# A computed nanobody interface on molybdopterin-guanine dinucleotide biosynthesis protein A

The most distinctive feature of this site is a tryptophan in a loop of the target, followed directly by proline, asparagine and glycine. Beside this loop lie a strand carrying a lysine and a helix with polar and acidic side chains. The target is bacterial molybdopterin-guanine dinucleotide biosynthesis protein A, possibly only one domain of it, and the binder is a nanobody. All structures and binding effects here are calculated, not measured, and only experiments could confirm them.

Target: MLQDITFVEPLNNYQLHLRFEDNLEGIIDLQKQIEFSGVFEPLKNPDYFAQVKVNPELGTIQWPNGADLDPDVLYAALEI

Starting nanobody: EVQLVESGGGLVQAGGSLRLSCVASGISFNLDTMAWYRQPPGNERDWVATIVGSSTYYADSVKGRFTVSRDNAKNTLYLQMNSLEPEDTATYYCWDWDADIWGQGTLVTVSS

The two are predicted to dock like this:
């Protein structure tokens, strides 16, 4: 595990503002990173999408149905 | 101090129904984003249902059988459970997503 996510802010158009513990920070278009299907299907609803929080025990972001994302994937997306 | 208290659990025959309640006490809460989870004996806690505003979401295993609802005037979240199966046996917890507060749980036992 390279870095934990320490901050998330949901933005318009399914974008997320993320910051990692090493201070890497940026905006991800989540629609380009994952498919909104299965446990992620509720993300299609903007009000549900906006419920995202950091789970410090997992070191990543999570939604109310328990779905989470691999922080290493998100970190790599910001490095580009 | 804010607390969530579940009730309505008990022993029920397969095919039966139960309605669980989760009452928020202490400071009035906004119950916009709430969830039900369950923990089967000897297993990890599983997501059951979530309500966000007026929208509801369900785990595949309970879809069509369980309904989540809330009464904001009573600060109460409900879970209506129909067509219960032995696999639904678990301790059921409510969760206030915004406050990150869990209830103490209510045991549901479904006998065959």
């Amino acid at each position: 595990m390279l870095q934990d996510i320490t901050f998330v802010e949901p933005l318009n158009n399914y974008q997320l503002h993320l910051r990692f513990e090493d201070n890497l920070e940026g905006i991800i278009d989540l629609q380009k990173q994952i498919e909104f299907s299965g446990v992620f299907e509720p993300l299609k609803n903007p009000d549900y999408f906006a419920q995202v929080k950091v789970n410090p025990e997992l070191g990543t972001i999570q939604w109310p149905n328990g779905a989470d994302l691999d922080p290493d994937v998100l970190y790599a997306a910001l490095e580009i | 101090e804010v607390q969530l208290v579940e009730s309505g659990g008990g022993l029920v025959q397969a095919g039966g129904s139960l309605r669980l309640s989760c009452v928020a006490s202490g400071i009035s809460f906004n119950l916009d984003t709430m969830a039900w989870y369950r923990q089967p004996p000897g297993n990890e806690r599983d997501w059951v249902a979530t309500i966000v505003g007026s929208s509801t979401y369900y785990a595949d295993s309970v879809k069509g059988r369980f309904t989540v609802s809330r009464d904001n005037a009573k600060n109460t979240l409900y879970l209506q459970m129909n067509s219960l199966e032995p696999e639904d046996t678990a301790t059921y917890y409510c969760w206030d997503w915004d406050a990150d507060i869990w209830g103490q749980g209510t045991l549901v036992t479904v006998s065959s």

Residues are numbered sequentially along each chain, so antibody numbering schemes do not apply. In the starting model, binder W97 in CDR3 packs against target Q51, K53, Q62, W63 and P64, and its side chain hydrogen-bonds to the backbone of Q51. The backbones of binder W97 and D98 both hydrogen-bond to target K53. In CDR1, binder T33 hydrogen-bonds to Q51 and packs on Q51 and P64. In CDR2, binder V52 packs on target Y48 and Q51, while Y57 packs on P42 and Y48 and hydrogen-bonds to N45. Framework residues Y37 and W47 reach the P64–G66 loop.

Each variant is compared with the parent, the best design so far, and replaces it only if it is predicted to be better.

## T33H, W95Y and W97Y

This variant changes CDR1 once and CDR3 twice, and computed binding goes down sharply. In the parent, T33 touches target Q51 and P64, W95 only grazes P64, and W97 covers the Q51–P64 surface. The model finds no reliable placement for the variant, so its new contacts cannot be read. Three changes at once leave the cause open; the parent stays.

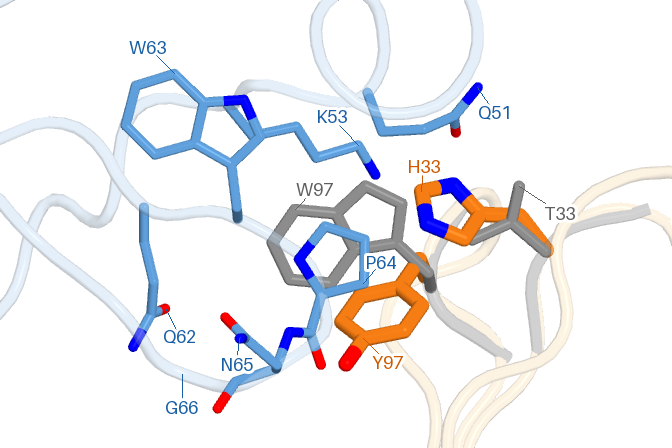
T33H and W97Y, in orange over the gray original side chains, laid onto the earlier pose beside target residues Q51, K53, Q62, W63, P64, N65 and G66 in blue. The close-ups each come from a single predicted structure, whose polar contacts are dashed; only those that persist from model to model count as bonds in the text.

## G53R and W97Y

With G53R in CDR2 and W97Y in CDR3, computed binding goes up, and this variant becomes the parent. G53 has no steady target contact, and R53 makes only a marginal one with Q51. Y97 loses packing on Q51 but hydrogen-bonds through its side chain to the backbones of Q51 and Q62, and its own backbone keeps the bond to K53. Tyrosine probably works here because it is both aromatic and polar, although the gain cannot be divided between the two mutations.

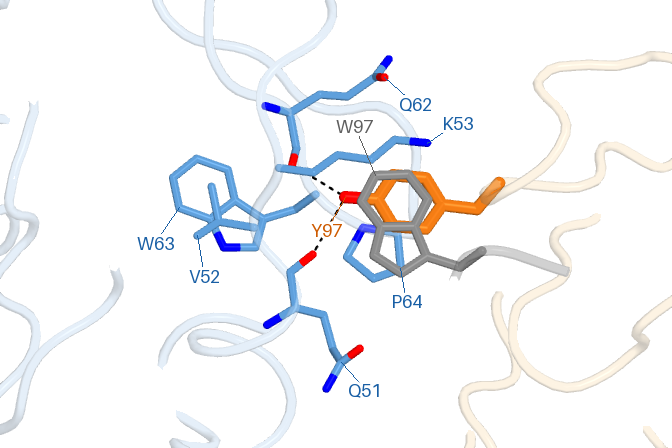
W97Y beside target residues Q51, V52, K53, Q62, W63 and P64.

## T50F

The single CDR2 mutation T50F is predicted to be strongly deleterious. T50 is a small residue that packs on target P64 and N65 in the parent. With phenylalanine there, no dependable pose emerges. The likeliest reason is size: the larger ring may not fit where threonine did. T50 is retained.

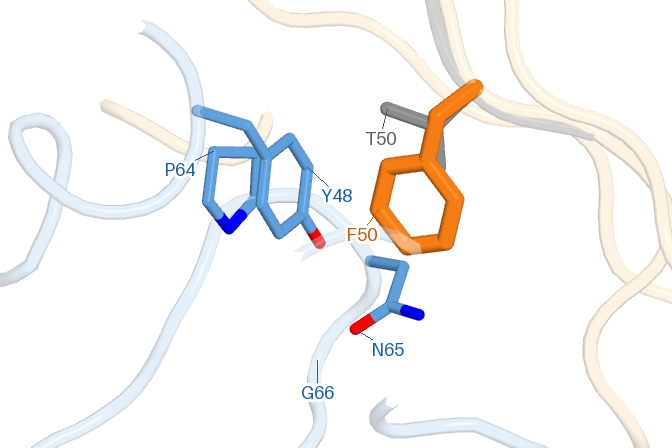
T50F laid onto the earlier pose, near target residues Y48, P64, N65 and G66.

## T33S, W95Y and Y97L

Computed binding falls a long way when these three mutations are combined. The parent has T33 on P64, W95 on Q62, N65 and G66, and Y97 bonded to the backbones of Q51 and Q62. Leucine at 97 cannot make those side-chain hydrogen bonds, which may contribute, but the variant has no trustworthy pose and the three effects cannot be separated. The parent is unchanged.

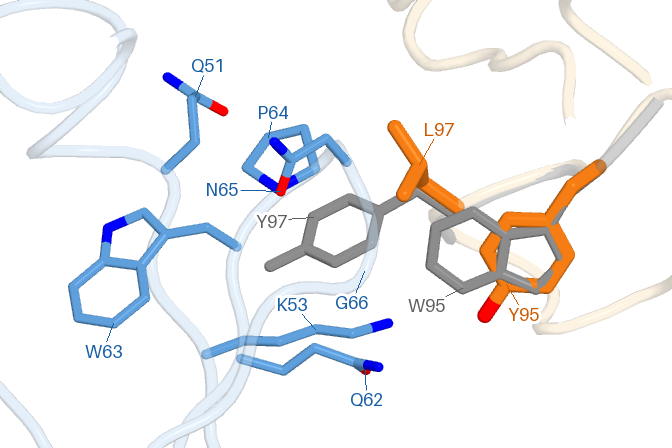
W95Y and Y97L laid onto the earlier pose, with target residues Q51, K53, Q62, W63, P64, N65 and G66.

## Y57R and Y97F

This pair, one mutation in CDR2 and one in CDR3, is predicted to be strongly deleterious. Y57 packs on target P42 and Y48 and hydrogen-bonds to N45; arginine replaces that aromatic ring with a flexible, charged chain. Y97F keeps a ring but removes the hydroxyl, and with it the side-chain hydrogen bonds. Either loss could matter, but the model settles on no pose that would show which. Neither mutation is kept.

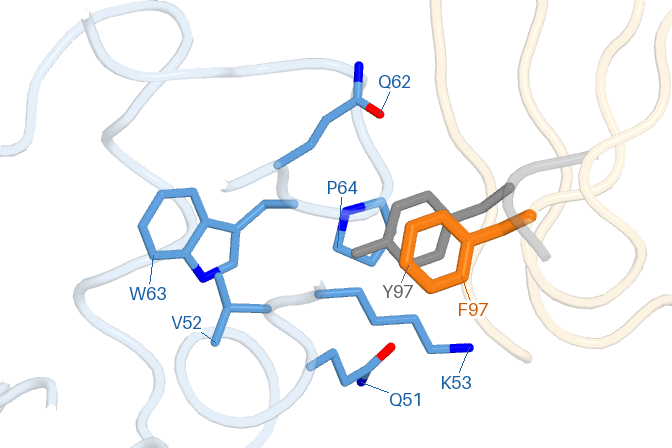
Y97F and the target residues around it: Q51, V52, K53, Q62, W63 and P64.

## Y57D and Y97L

Again positions 57 and 97 change together, and again computed binding goes down by a large margin. D57 would put a negative charge where an aromatic ring met P42 and Y48, and L97 has neither a ring nor a polar group. Both are plausible liabilities, but without a confident placement the blame stays shared. The parent carries on with both tyrosines.

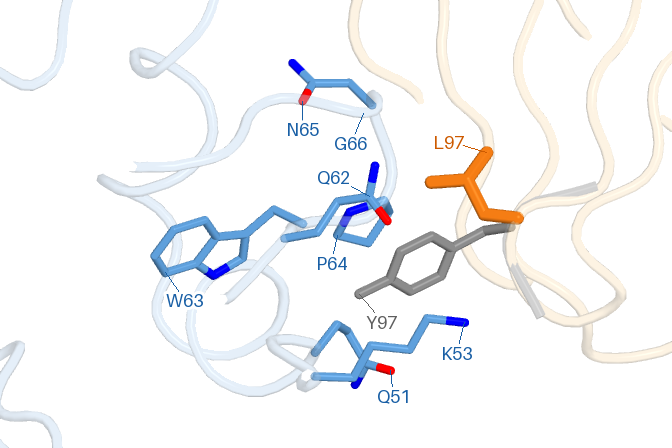
Y97L laid onto the earlier pose, near target residues Q51, K53, Q62, W63, P64, N65 and G66.

## Y57H and Y97W

Computed binding goes down for this variant, though less drastically, and the parent stays. W97 recovers its packing on Q51, and T33 regains its hydrogen bond to the same residue. H57 still packs on P42 and Y48 but loses the hydrogen bond to N45, while T50 and Y37 no longer pack on N65. Weaker contact around N45 and N65 may outweigh what is gained at Q51, though the pair is not separated here.

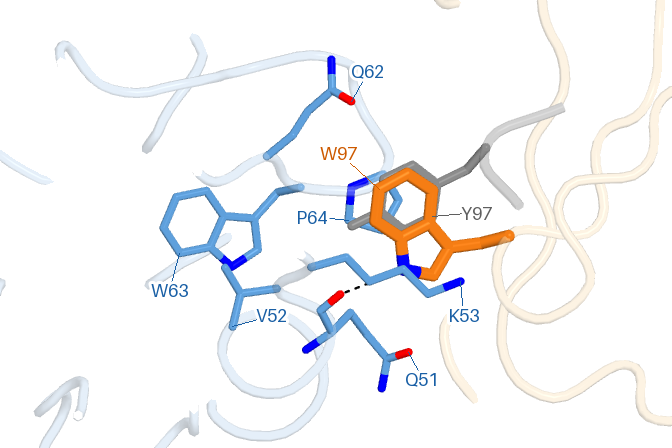
Y97W beside target residues Q51, V52, K53, Q62, W63 and P64.

## T50A, Y57F and Y97W

This triple variant is predicted to be beneficial and becomes the new parent. A50 loses all steady target contact. F57 gives up the hydrogen bond to N45 but packs on it, as well as on P42 and Y48. W97 again packs on Q51, K53, Q62, W63 and P64. The whole pose shifts, and T33 regains its hydrogen bond to Q51. An inference that fits is that a greasy aromatic ring suits the P42–Y48 patch, but the three mutations share the credit.

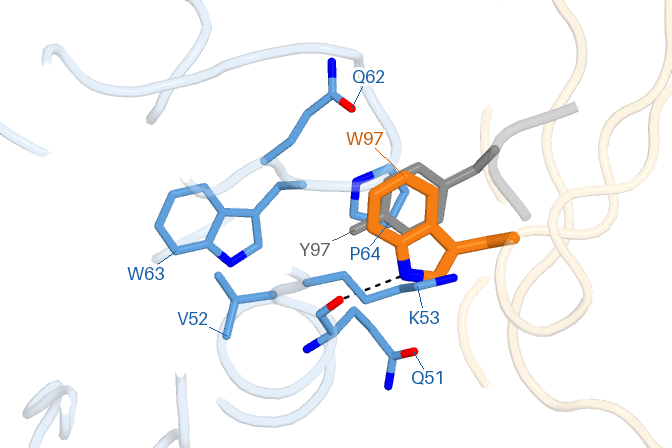
Y97W in the triple variant, with target residues Q51, V52, K53, Q62, W63 and P64.

## F57I

Changing F57 to isoleucine, with nothing else altered, sends computed binding down steeply. I57 still packs on target P42 and Y48 but no longer on N45. Isoleucine is hydrophobic but smaller and not aromatic, so the flat ring itself probably matters. F57 stays.

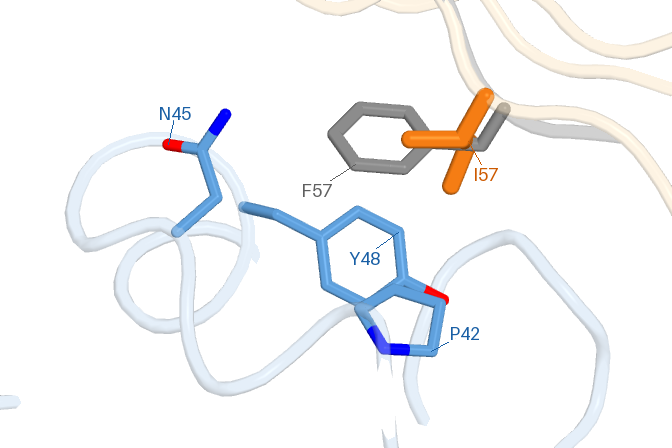
F57I facing target residues P42, N45 and Y48.

## T33D and F57I

Adding T33D in CDR1 to F57I is also predicted to be strongly deleterious. T33 hydrogen-bonds to target Q51 and packs on Q51 and P64, but no pose is reliable enough to show what D33 does. Since F57I alone is already very costly, this result says little about aspartate at 33. The parent is kept.

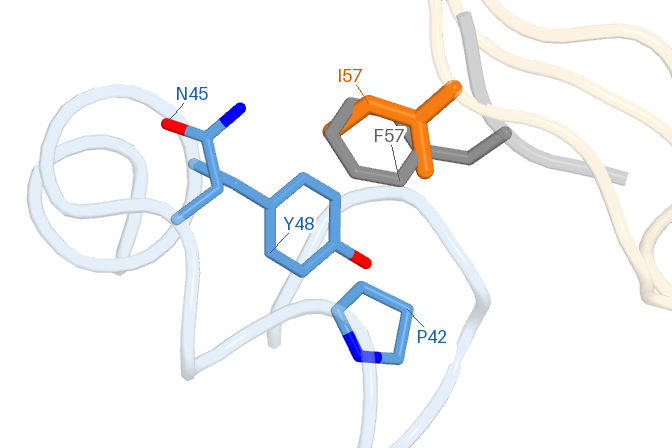
F57I from the double variant, with target residues P42, N45 and Y48.

## R53T, S55T and F57M

Computed binding drops heavily when these three CDR2 positions change together. In the parent, R53 forms a salt bridge with target D47, S55 hydrogen-bonds to N45, and F57 packs on P42, N45 and Y48. T53 and T55 keep only marginal contacts, and M57 loses N45. Threonine has no charge to pair with D47, a reasonable partial explanation, but the variant does not show how much each mutation costs. None is adopted.

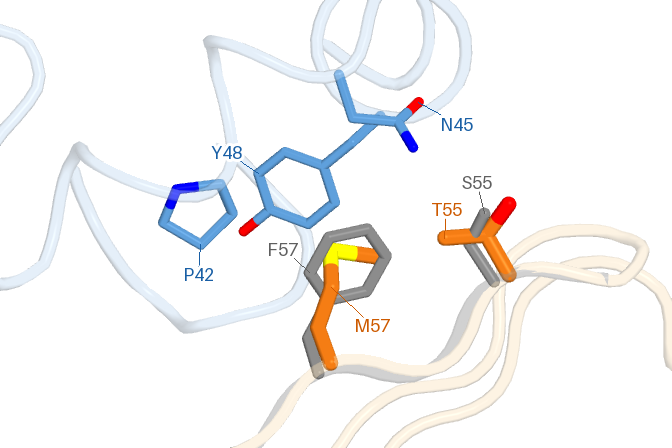
S55T and F57M near target residues P42, N45 and Y48.

## F57M

On its own, F57M is predicted to be strongly deleterious, so it could account for much of the preceding loss. M57 packs on P42 and Y48 but not on N45, the same contact pattern as I57. Methionine is long and hydrophobic but has no ring, which again points to aromaticity. The parent keeps F57.

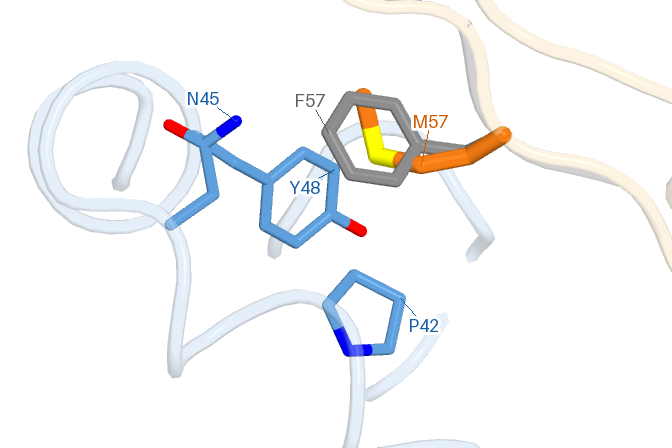
F57M with target residues P42, N45 and Y48.

## T33R

For T33R, a single CDR1 mutation, computed binding goes down by a wide margin. R33 keeps the hydrogen bond to target Q51 and still packs on it but leaves P64. Elsewhere, S55 loses its hydrogen bond to N45, V52 stops packing on D47, and binder D60 comes near the like-charged target E41. The bulk of arginine probably disturbs its surroundings. T33 remains.

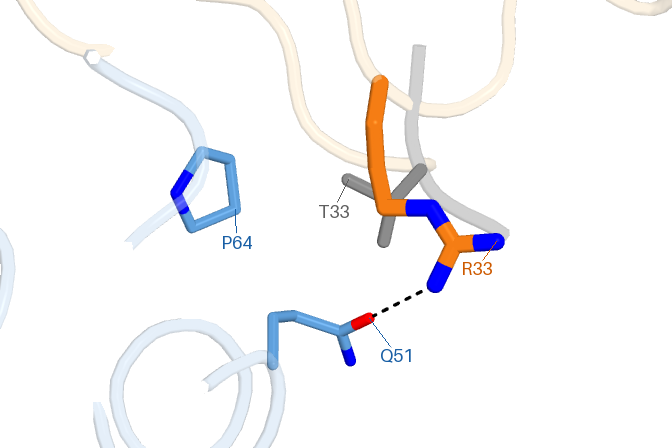
T33R beside target residues Q51 and P64.

## T33D and D98K

This pair is predicted to be strongly deleterious. D33 packs on target Q51 but loses the hydrogen bond and the contact with P64. K98 no longer makes the backbone hydrogen bond to K53, and the salt bridge between binder R53 and target D47 also disappears. Placing a lysine near the target's own K53 invites charge repulsion, a likely part of the problem, though D33 may contribute too. The parent is unchanged.

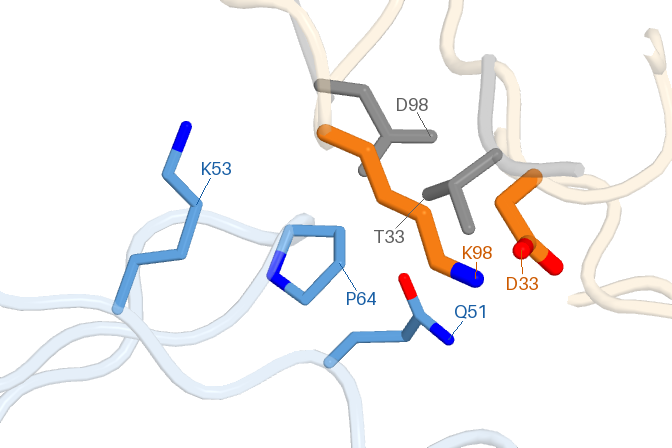
T33D and D98K, with target residues Q51, K53 and P64.

## V52H

Computed binding goes down sharply with V52H in CDR2. V52 packs on target D47, Y48 and Q51; H52 keeps D47 and Q51 but loses Y48, and binder T33 stops packing on Q51. A small hydrophobic side chain probably suits this spot beside Y48 better than a polar ring. V52 is retained.

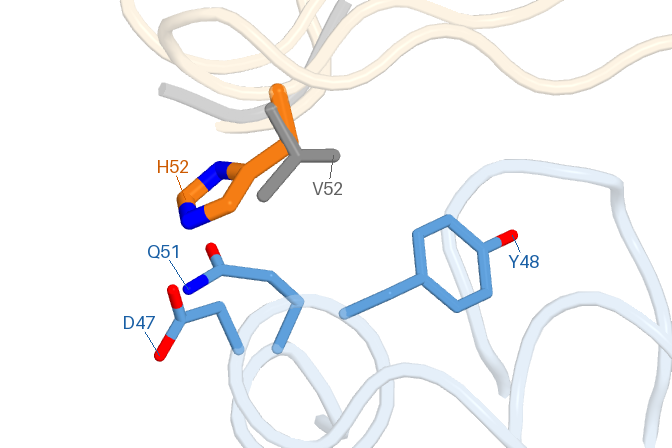
V52H near target residues D47, Y48 and Q51.

## F57V

The F57V variant is predicted to be strongly deleterious, even though V57 touches the same three target residues as F57: P42, N45 and Y48. The list of contacts therefore does not explain the loss. Valine's smaller, non-aromatic side chain may simply fill the patch less well. F57 is kept once more.

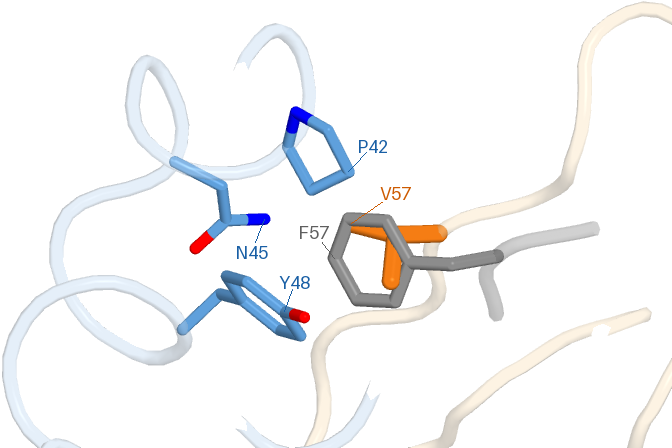
F57V facing target residues P42, N45 and Y48.

## A99R

For A99R in CDR3, computed binding goes up, and the variant becomes the parent. Neither A99 nor R99 has a steady target contact, and T33 even stops packing on Q51 while keeping its hydrogen bond there. The contacts offer no explanation for the gain.

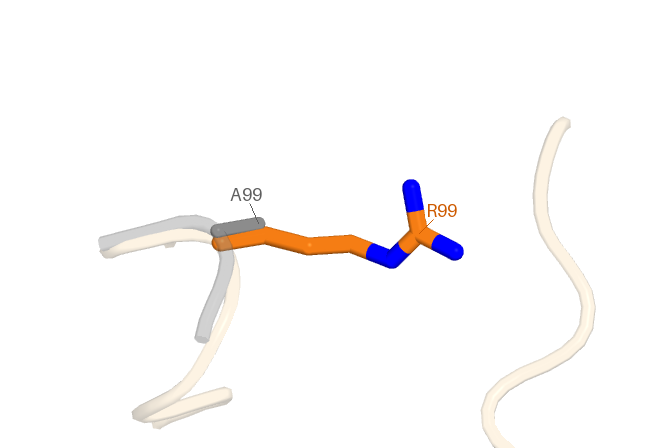
A99R, with no target residue close enough to be drawn.

## N30S and T56L

Together, N30S in CDR1 and T56L in CDR2 are predicted to be neutral. None of the side chains, old or new, has steady contact with the target, which fits the absence of an effect. The parent stays as it is.

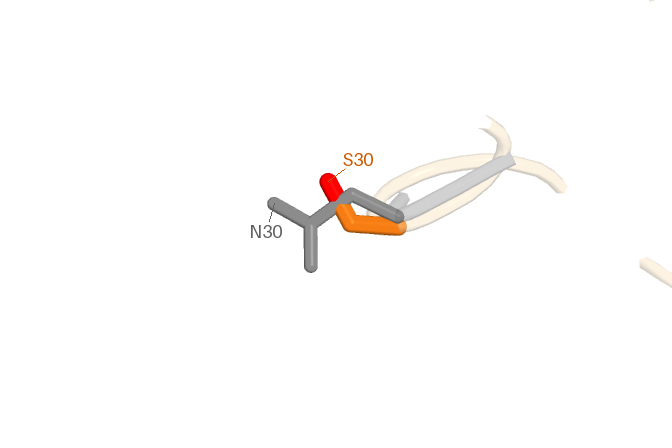
N30S, with no target residue close enough to be drawn.

## T56L

T56L alone leaves computed binding essentially unchanged. Position 56 lies away from the target before and after the mutation, so swapping a polar residue for a hydrophobic one has little to act on. The parent is not replaced.

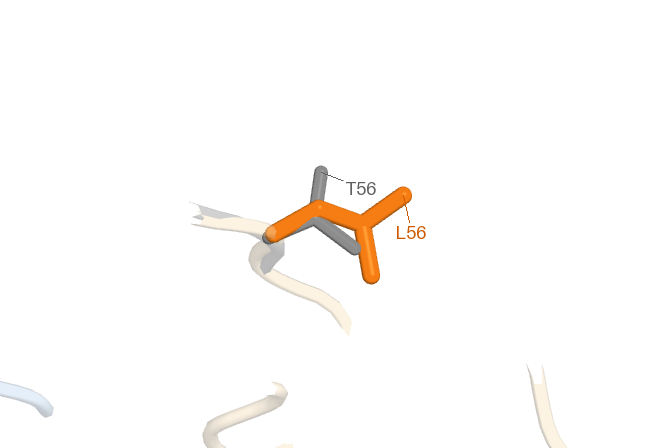
T56L, with no target residue close enough to be drawn.

## The best design

The A99R variant remains the best design. It differs from the starting nanobody by T50A, G53R, Y57F and A99R, with tryptophan back at position 97, and its computed binding is far better than the start's.

Final nanobody: EVQLVESGGGLVQAGGSLRLSCVASGISFNLDTMAWYRQPPGNERDWVAAIVRSSTFYADSVKGRFTVSRDNAKNTLYLQMNSLEPEDTATYYCWDWDRDIWGQGTLVTVSS

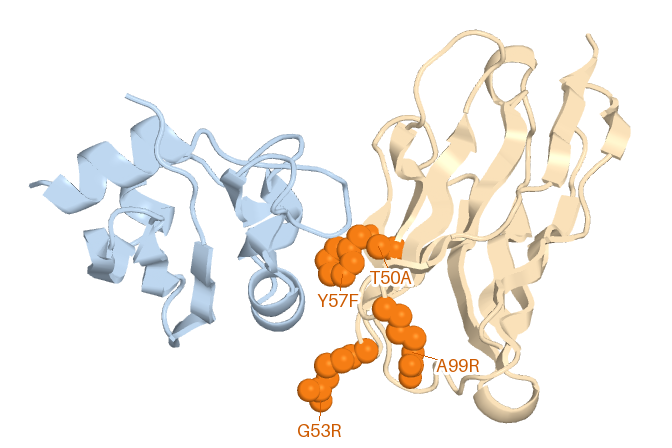
The whole final complex, with the target in pale blue, the nanobody in pale orange and the side chains that differ from the start as orange spheres.

## What this target wants from a binder

The predictions favor an aromatic, hydrophobic side chain at binder position 57, set against target P42, N45 and Y48. This is the best-supported lesson: isoleucine, methionine and valine each cost a great deal when tested alone. Phenylalanine arrived in a successful combination, while histidine, arginine and aspartate appeared only in losing ones.

At position 97, they favor a large aromatic residue that can also hydrogen-bond to the backbone around Q51. Both tryptophan and tyrosine occur in improved designs, though also in poor combinations. Leucine and phenylalanine appear only in losing combinations, so the case against them is suggestive.

Small side chains look best at two positions. Threonine at 33 meets Q51, and arginine there is costly by itself; histidine, serine and aspartate were never isolated. At 50, phenylalanine is harmful alone, whereas alanine is tolerated within a better design. Valine at 52 suits the surface around D47, Y48 and Q51, and histidine does not.

Charge deserves attention too. Arginine at 53 can pair with target D47, although its own contribution was not isolated. Lysine at 98, close to target K53, is best avoided, with the caveat that it was tested only alongside T33D. Arginine at 99 is predicted to help for reasons the contacts do not reveal, and position 56, out of reach of the target, offers little to gain from the change tried.